# Fitting a nanobody to a phage major tail protein

The target is a phage major tail protein of the TP901-1 family, from Planctomycetota; the sequence may represent one domain of it. The modelled site consists mostly of loops, with several strand residues and a little helix.

Target sequence: MAIRLGMNAKLYYKTGGVAGVGPWIELPNTKDLTLNLETGEADVTTRGNAGWRATIATLKDGSVEFEMVWDTTDAGFTAIKNAFFGNAAIGLAIMDGLITQAGSQGLEADFTITNFSRKEPLEEAIGVSITGKPTYSATAPAWVVVP

Starting nanobody (VHH): EVQLVESGGGVVQPGGSLRLSCAASGFISKSVGVYWYRQAAGIERELIASISPFGKIAYVDSVKGRFTISRDNSENTMYLQMNSLRAEDTGLYYCAKDRDSDDSGSYSSVEDNLVWGQGTLVTVSS

Backbone model:
């Protein structure tokens, strides 16, 4: 069975961006992650479409949303924080499993961090909600498969 | 976890070439990233070349065009071909790889996430 569990999905980062020499490093203290991929739409409806709207796809767009634990000793936390406050791109690989396991796949792209929201609940650990979106890069976003 | 052993270091004149080898004690999956680092005296270890788990090759600017990273999966060995060597290339060269997929520990630094060799010395001197 090739069904994969969300508990085994992995998020990786690379501070030098996708094209950098550095290794992909796991962000181990992450919770539920949502990867959204969509396209824009153009309406090309004519009278010849039998009363139905006609749509074609335009630019691709995406976002990643996840939560991290606030841990100032964690290199991954620091990398995300620095990317947000420095308005710097960060390489992310949003994988359905280990990056070292053949067959794992997901989105690889340079992201800008557009939301960094700290939550301070009285009875839980401090957490951070993160939103990232693909950003300008010489390396376009790509769906990658570990060979 | 396999062991990595570098070889091929030595003394060479500027403009010369060396080929470094990094032999593994056992099987290395092609989906494991492999890397070359170097450390000059008094300087922190620097990553200079990599092959990612996706098979993508990258170099830092200082070695791009002069160094070539490669791997031979049938021999569980990776290589660094170094051409047009300069005095500033002198240092201790380490190979490294991602840990195997069955090692799921949480690590606080990049260096803790890698398996390292012991290093081989390259000296470029006139």
């Amino acid at each position: 069975m090739a069904i994969r569990l969300g508990m085994n999905a992995k998020l990786y980062y690379k501070t030098g961006g996708v094209a950098g020499v550095g290794p992909w490093i796991e962000l181990p203290n992450t919770k539920d992650l949502t990867l959204n991929l969509e396209t824009g739409e153009a309406d090309v409806t004519t009278r010849g479409n039998a009363g139905w709207r006609a749509t074609i796809a335009t630019l691709k767009d995406g976002s990643v949303e996840f939560e991290m634990v606030w841990d100032t000793t964690d290199a991954g936390f620091t990398a995300i924080k620095n990317a947000f406050f420095g308005n710097a791109a960060i390489g992310l690989a949003i994988m359905d499993g280990l990056i070292t396991q053949a067959g794992s796949q997901g989105l690889e792209a340079d992201f800008t961090i557009t939301n960094f929201s700290r939550k301070e609940p009285l009875e839980e650990a401090i957490g951070v909600s993160i939103t990232g979106k693909p950003t300008y890069s010489a390396t376009a976003p790509a769906w990658v498969v570990v060979p | 976890e396999v062991q990595l052993v570098e070889s091929g270091g030595g003394v060479v004149q500027p403009g010369g070439s060396l080929r470094l080898s990094c032999a593994a004690s056992g099987f290395i999956s092609k989906s494991v990233g492999v890397y070359w680092y170097r450390q000059a005296a008094g300087i922190e270890r620097e990553l200079i070349a990599s092959i990612s788990p996706f098979g993508k090759i990258a170099y830092v600017d200082s070695v791009k065009g002069r160094f070539t990273i490669s791997r031979d999966n049938s021999e569980n060995t990776m290589y660094l071909q170094m051409n047009s060597l300069r005095a500033e290339d002198t240092g201790l060269y380490y190979c490294a790889k991602d840990r195997d997929s069955d090692d799921s520990g949480s690590y606080s630094s990049v260096e803790d996430n890698l398996v390292w060799g012991q290093g081989t010395l390259v000296t470029v001197s006139s």

Every structure and binding outcome here comes from computational prediction rather than measurement. Numbering runs sequentially along each chain, without an antibody scheme. Each round edits the parent, meaning the best design so far.

## CDR2 beside target Ile99

Round 1. Which label fits P53T: beneficial, detrimental or neutral?

Result: Detrimental, as predicted, so proline stays. Binder Pro53 rests against target Ile99, and threonine does too. The contacts do not explain the decline, though proline's rigid ring may help shape CDR2.

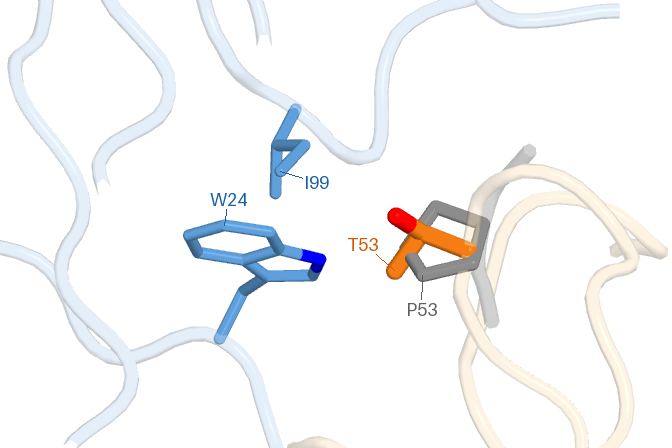
P53T near target Trp24 and Ile99, with the old side chain gray, the new one orange and target residues blue. Throughout, dashed lines are the polar contacts of just the one model drawn; a bond that most other predictions lack is treated as absent in the text.

## CDR3 around target Ile25 and Ala75

Round 2. Is N113Y harmful or helpful?

Result: Helpful, the model suggests, and Tyr113 is carried forward. Binder Asn113 only grazes target Ile25, whereas tyrosine packs against it, plausibly because a broad ring covers this hydrophobic side chain better than a small amide. Binder Asp102 and Ser104 also gain a salt bridge and a hydrogen bond, respectively, with target Lys10, although Asp102 approaches the similarly charged target Glu26.

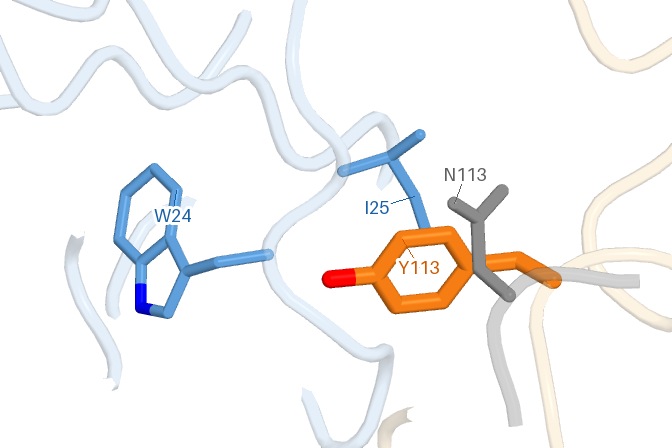
N113Y beside target Trp24 and Ile25.

Round 3. Would Y113M count as an affinity-maturing edit?

Result: No, it erodes predicted affinity, and Tyr113 remains. Methionine still lies against target Ile25, but both polar links to target Lys10 vanish. Hydrophobicity alone seems insufficient; tyrosine may also help position the rest of CDR3.

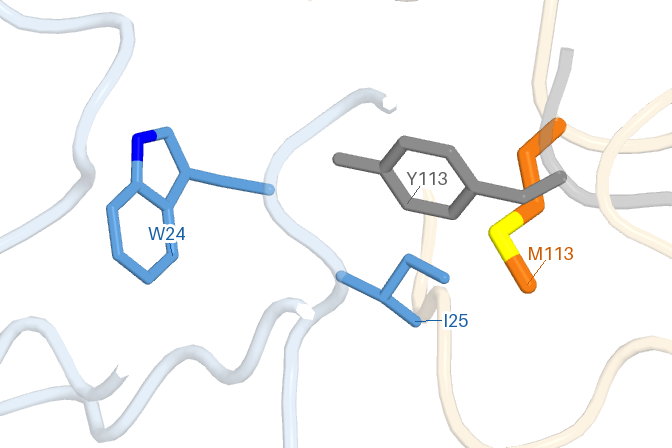
Y113M beside target Trp24 and Ile25.

Round 4. Do D98L, R99Y and S108V together undermine what the parent does well?

Result: Yes, severely in the prediction, and none is kept. Among these CDR3 residues, Leu98 loses aspartate's faint contact with target Pro23, Tyr99 skims target Thr100 as arginine does, and Val108 brushes target Ile25, Glu26 and Pro28 instead of Thr73 and Ala75. Binder Ser31 loses its hold on target Thr100 and Pro147, and the salt bridge to target Lys10 breaks. The added hydrophobic groups find no firm partner, but no single edit can be blamed.

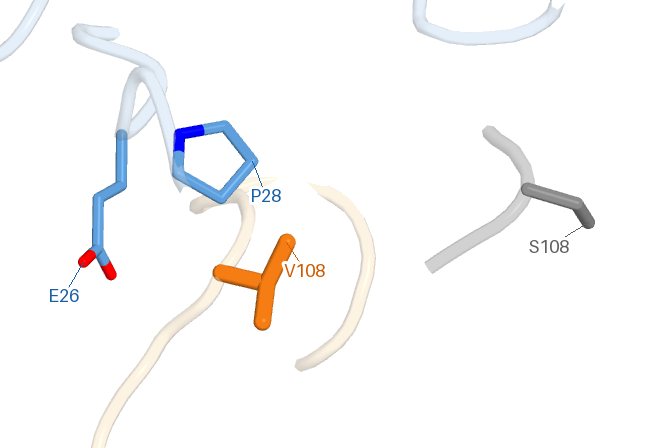
S108V near target Glu26 and Pro28, with the old binder laid onto the new pose.

Round 5. Is binding better after S109E, or not?

Result: Not better; predicted binding is about unchanged, and the parent stays. Serine and glutamate both make only glancing contact with target Ala75, which offers the new charge no partner. Binder Ser104 loses a hydrogen bond to target Glu26 at little apparent cost.

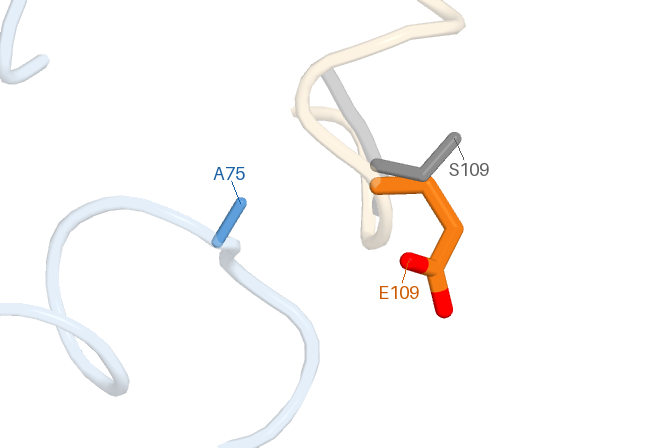
S109E beside target Ala75.

## The target's hydrophobic patches

Round 6. Is F54Y best labelled beneficial, detrimental or neutral?

Result: Detrimental in the model, so phenylalanine stays. Binder Phe54 in CDR2 nestles among target Trp24, Met95, Ile99, Glu108, Val144 and Val146. Tyrosine adds a hydrogen bond to Glu108 but loses Trp24 and Met95, while binder Lys56 loses its salt bridge to Glu108. Accommodating the hydroxyl apparently costs more than its bond repays.

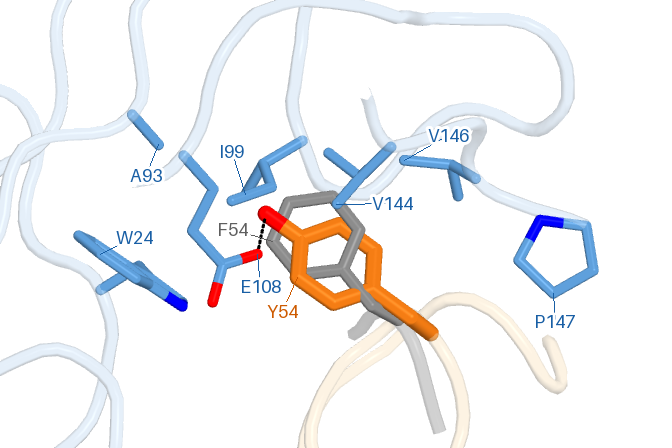
F54Y among target Trp24, Ile99, Glu108, Val144 and Val146.

Round 7. Does V110W help or harm?

Result: Neither, by prediction, and it is not adopted. Binder Val110 in CDR3 sits against target Pro23 and Ile25, while the larger tryptophan merely brushes Ile25. That suggests valine's packing here is not essential.

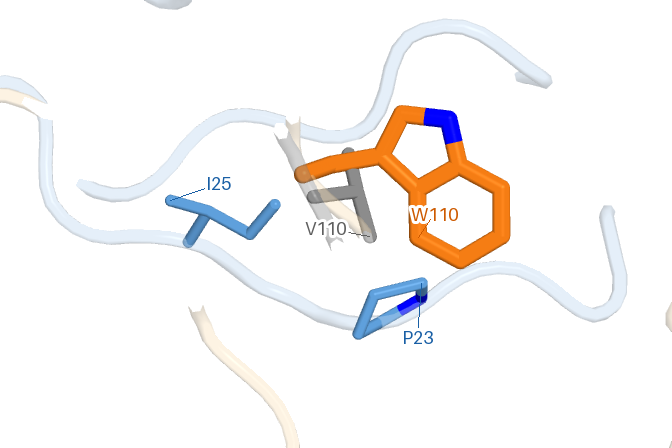
V110W near target Pro23 and Ile25.

## Around target Val21 and Pro147

Round 8. Would K30F, S50L and S109M together mature affinity?

Result: No, computed affinity falls sharply, and all are discarded. Binder Phe30 in CDR1 lies against target Pro147, which lysine only grazes, and binder Met109 loses serine's slight contact with target Ala75. In CDR2, Ser50 touches target Val21 and hydrogen-bonds to its backbone; leucine does neither, just skimming target Ala19. Binder Ala58 also leaves Val21. Disruption at this target loop is a plausible cause, though the edits are not separated.

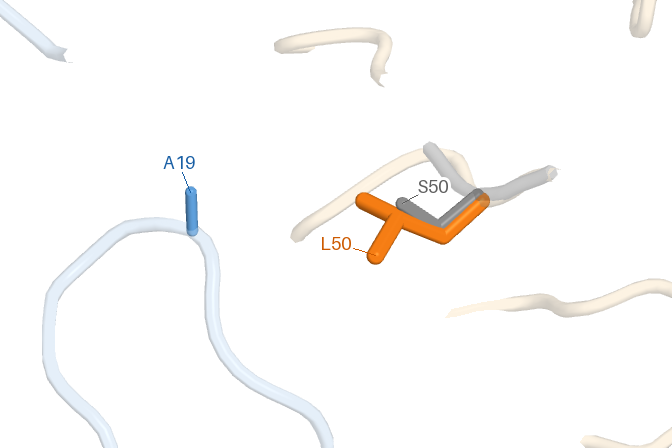
S50L near target Ala19, with the old binder laid onto the new pose.

Round 9. Does combining S31R, S50K and R99H undermine the parent's strengths?

Result: Yes, the predicted loss is large, and the parent stands. In the parent, binder Ser31 touches target Thr100 and bonds to the backbone of target Pro147, binder Ser50 holds target Val21, and binder Arg99 grazes Thr100. Long, charged side chains may not fit where the serines sit, but the model cannot place this variant reliably, so its contacts are unknown.

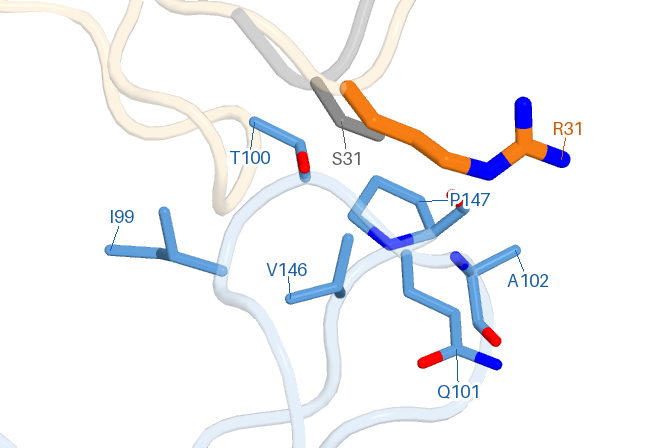
S31R with target Thr100, Gln101 and Pro147.

Round 10. Is binding better after A58W, G105I and S106A, or not?

Result: It is predicted to be far worse, and none is retained. Beforehand, binder Ala58 rests on target Val21, binder Gly105 brushes target Pro28, and binder Ser106 hydrogen-bonds to target Asp74. Afterward, the binder's placement is too uncertain to read. Crowding by tryptophan, lost glycine flexibility or the missing hydroxyl could each contribute.

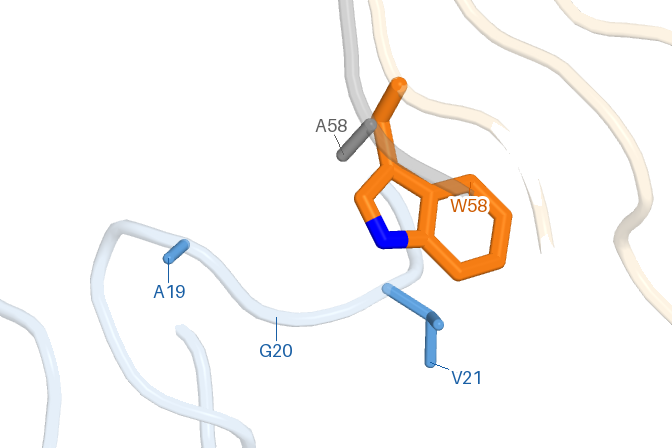
A58W with target Ala19, Gly20 and Val21.

## CDR2 facing target Glu108

Round 11. Taken together, are K30M, P53Y and F54E beneficial, detrimental or neutral?

Result: Roughly neutral in the prediction, so the parent is unchanged. Binder Met30 lacks lysine's light contact with target Pro147. Binder Glu54 gives up phenylalanine's packing and puts negative charge near target Glu108. However, binder Tyr53 reaches beyond proline's partner, target Ile99, to Trp24, Val144 and Val146, and hydrogen-bonds to Glu108. A neighboring aromatic ring appears to substitute for the missing one.

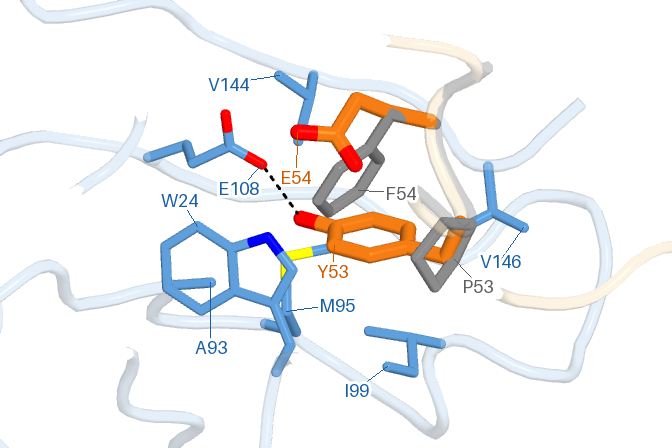
F54E and P53Y among target Trp24, Met95, Ile99, Glu108, Val144 and Val146.

Round 12. Is S52D harmful or helpful?

Result: Helpful, according to the model, and Asp52 joins the parent. Binder Ser52 has no consistent target contact, while aspartate sits near target Glu108, where like charges should repel. Binder Phe54 gains target Val145 but loses Trp24 and Glu108, and the salt bridge from binder Asp102 to target Lys10 disappears. These contacts do not readily explain the gain.

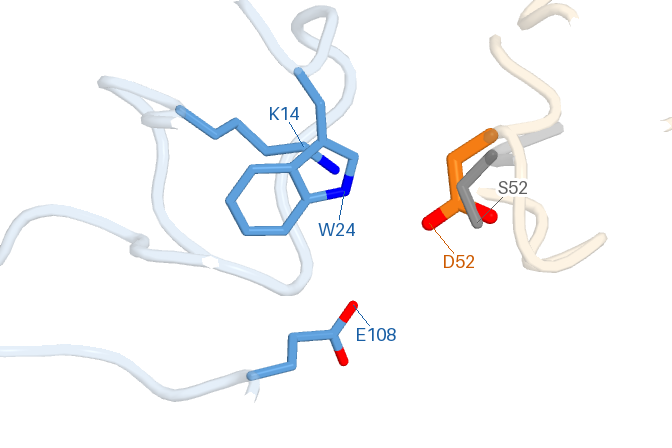
S52D near target Lys14, Trp24 and Glu108.

## Along the target from Val21 to Pro28

Round 13. Would S104P be considered affinity-maturing?

Result: No, expected affinity stays about flat, and serine remains. Either residue at this CDR3 position only skims target Glu26 and Pro28, so proline's constraint seems tolerated without adding anything.

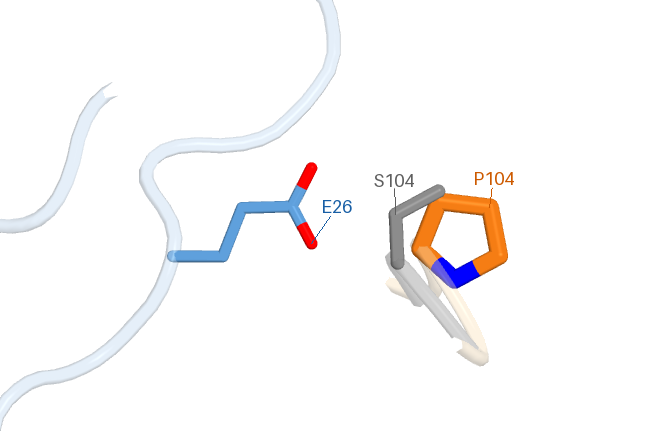
S104P beside target Glu26.

Round 14. Do I28L, S101P and S106P undermine what the parent already achieves?

Result: No, they are predicted to build on it, and all are carried forward. Binder position 28 in CDR1 has no lasting target contact either way. In CDR3, Pro101 settles against target Thr100 and Gln101, where serine has no steady partner. Binder Pro106 trades serine's hydrogen bond with target Asp74 for packing against target Pro28. Binder Val32 and Asp98 also meet Thr100, and the backbone hydrogen bond to target Ala75 passes from binder Tyr107 to Ser108. The prolines may stiffen CDR3 while adding nonpolar contact, but individual contributions are unresolved.

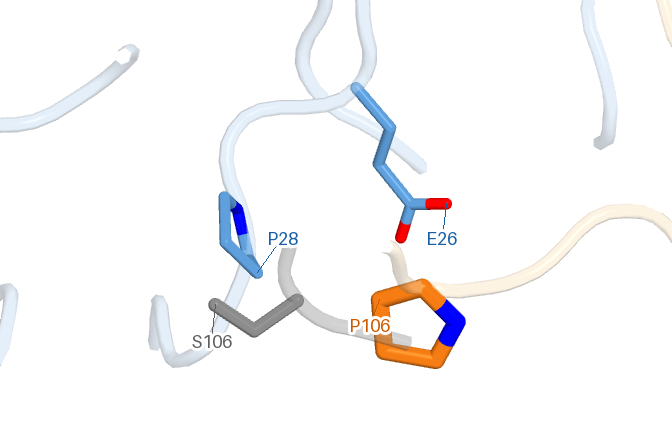
S106P near target Glu26 and Pro28, with the old binder laid onto the new pose.

Round 15. Is binding better after S50W, or not?

Result: It is worse in the model, so serine stays. Binder Trp50 still touches target Val21 but lacks serine's hydrogen bond to its backbone. Binder Ala58 separates from Val21, and binder Pro101 and Pro106 lose target Thr100 and Pro28, respectively. The bulky ring probably shifts the fit, consistent with the declines in the combinations containing S50L or S50K.

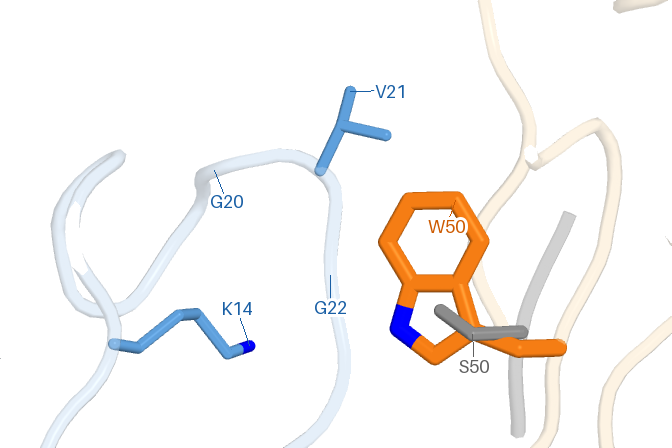
S50W beside target Lys14, Gly20, Val21 and Gly22.

## The whole interface

The best design overall carries I28L, S52D, S101P, S106P and N113Y. It is predicted to bind far better than the start, with a confidently modelled interface.

Final sequence: EVQLVESGGGVVQPGGSLRLSCAASGFLSKSVGVYWYRQAAGIERELIASIDPFGKIAYVDSVKGRFTISRDNSENTMYLQMNSLRAEDTGLYYCAKDRDPDDSGPYSSVEDYLVWGQGTLVTVSS

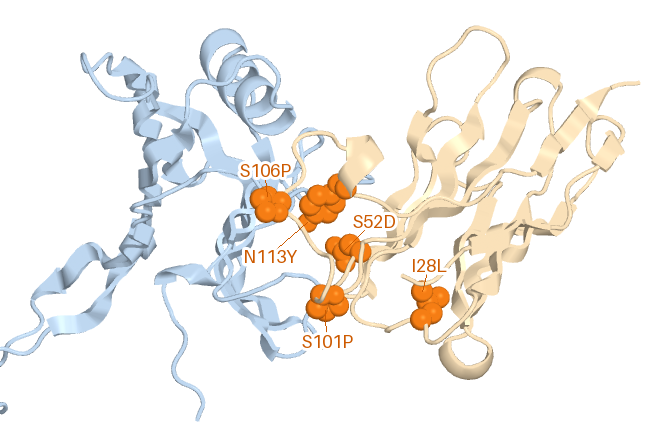
The final complex, with the target pale blue, the binder pale orange and side chains that differ from the start as orange spheres.

The predictions favor a compact fit around target Val21: a small hydrogen-bonding serine at binder position 50, alongside nonpolar Leu47, Ala58 and Val60. They also favor an aromatic ring against target Ile99, Val144 and Val146, supplied by binder Phe54, with binder Lys56 pairing with target Glu108. Binder Asp52 is preferred for unclear reasons.

In CDR3, the favored features are Tyr113 over target Ile25 and, as part of a joint edit, Pro101 and Pro106 against target Thr100 and Pro28. In CDR1, small, polar Ser31 bonds to the backbone of target Pro147.

The predictions argue against bulk at binder position 50 and against P53T, F54Y or Y113M alone. Combinations that enlarge binder Ser31 or Ala58, or make positions 98, 99 and 108 more hydrophobic, fare especially poorly.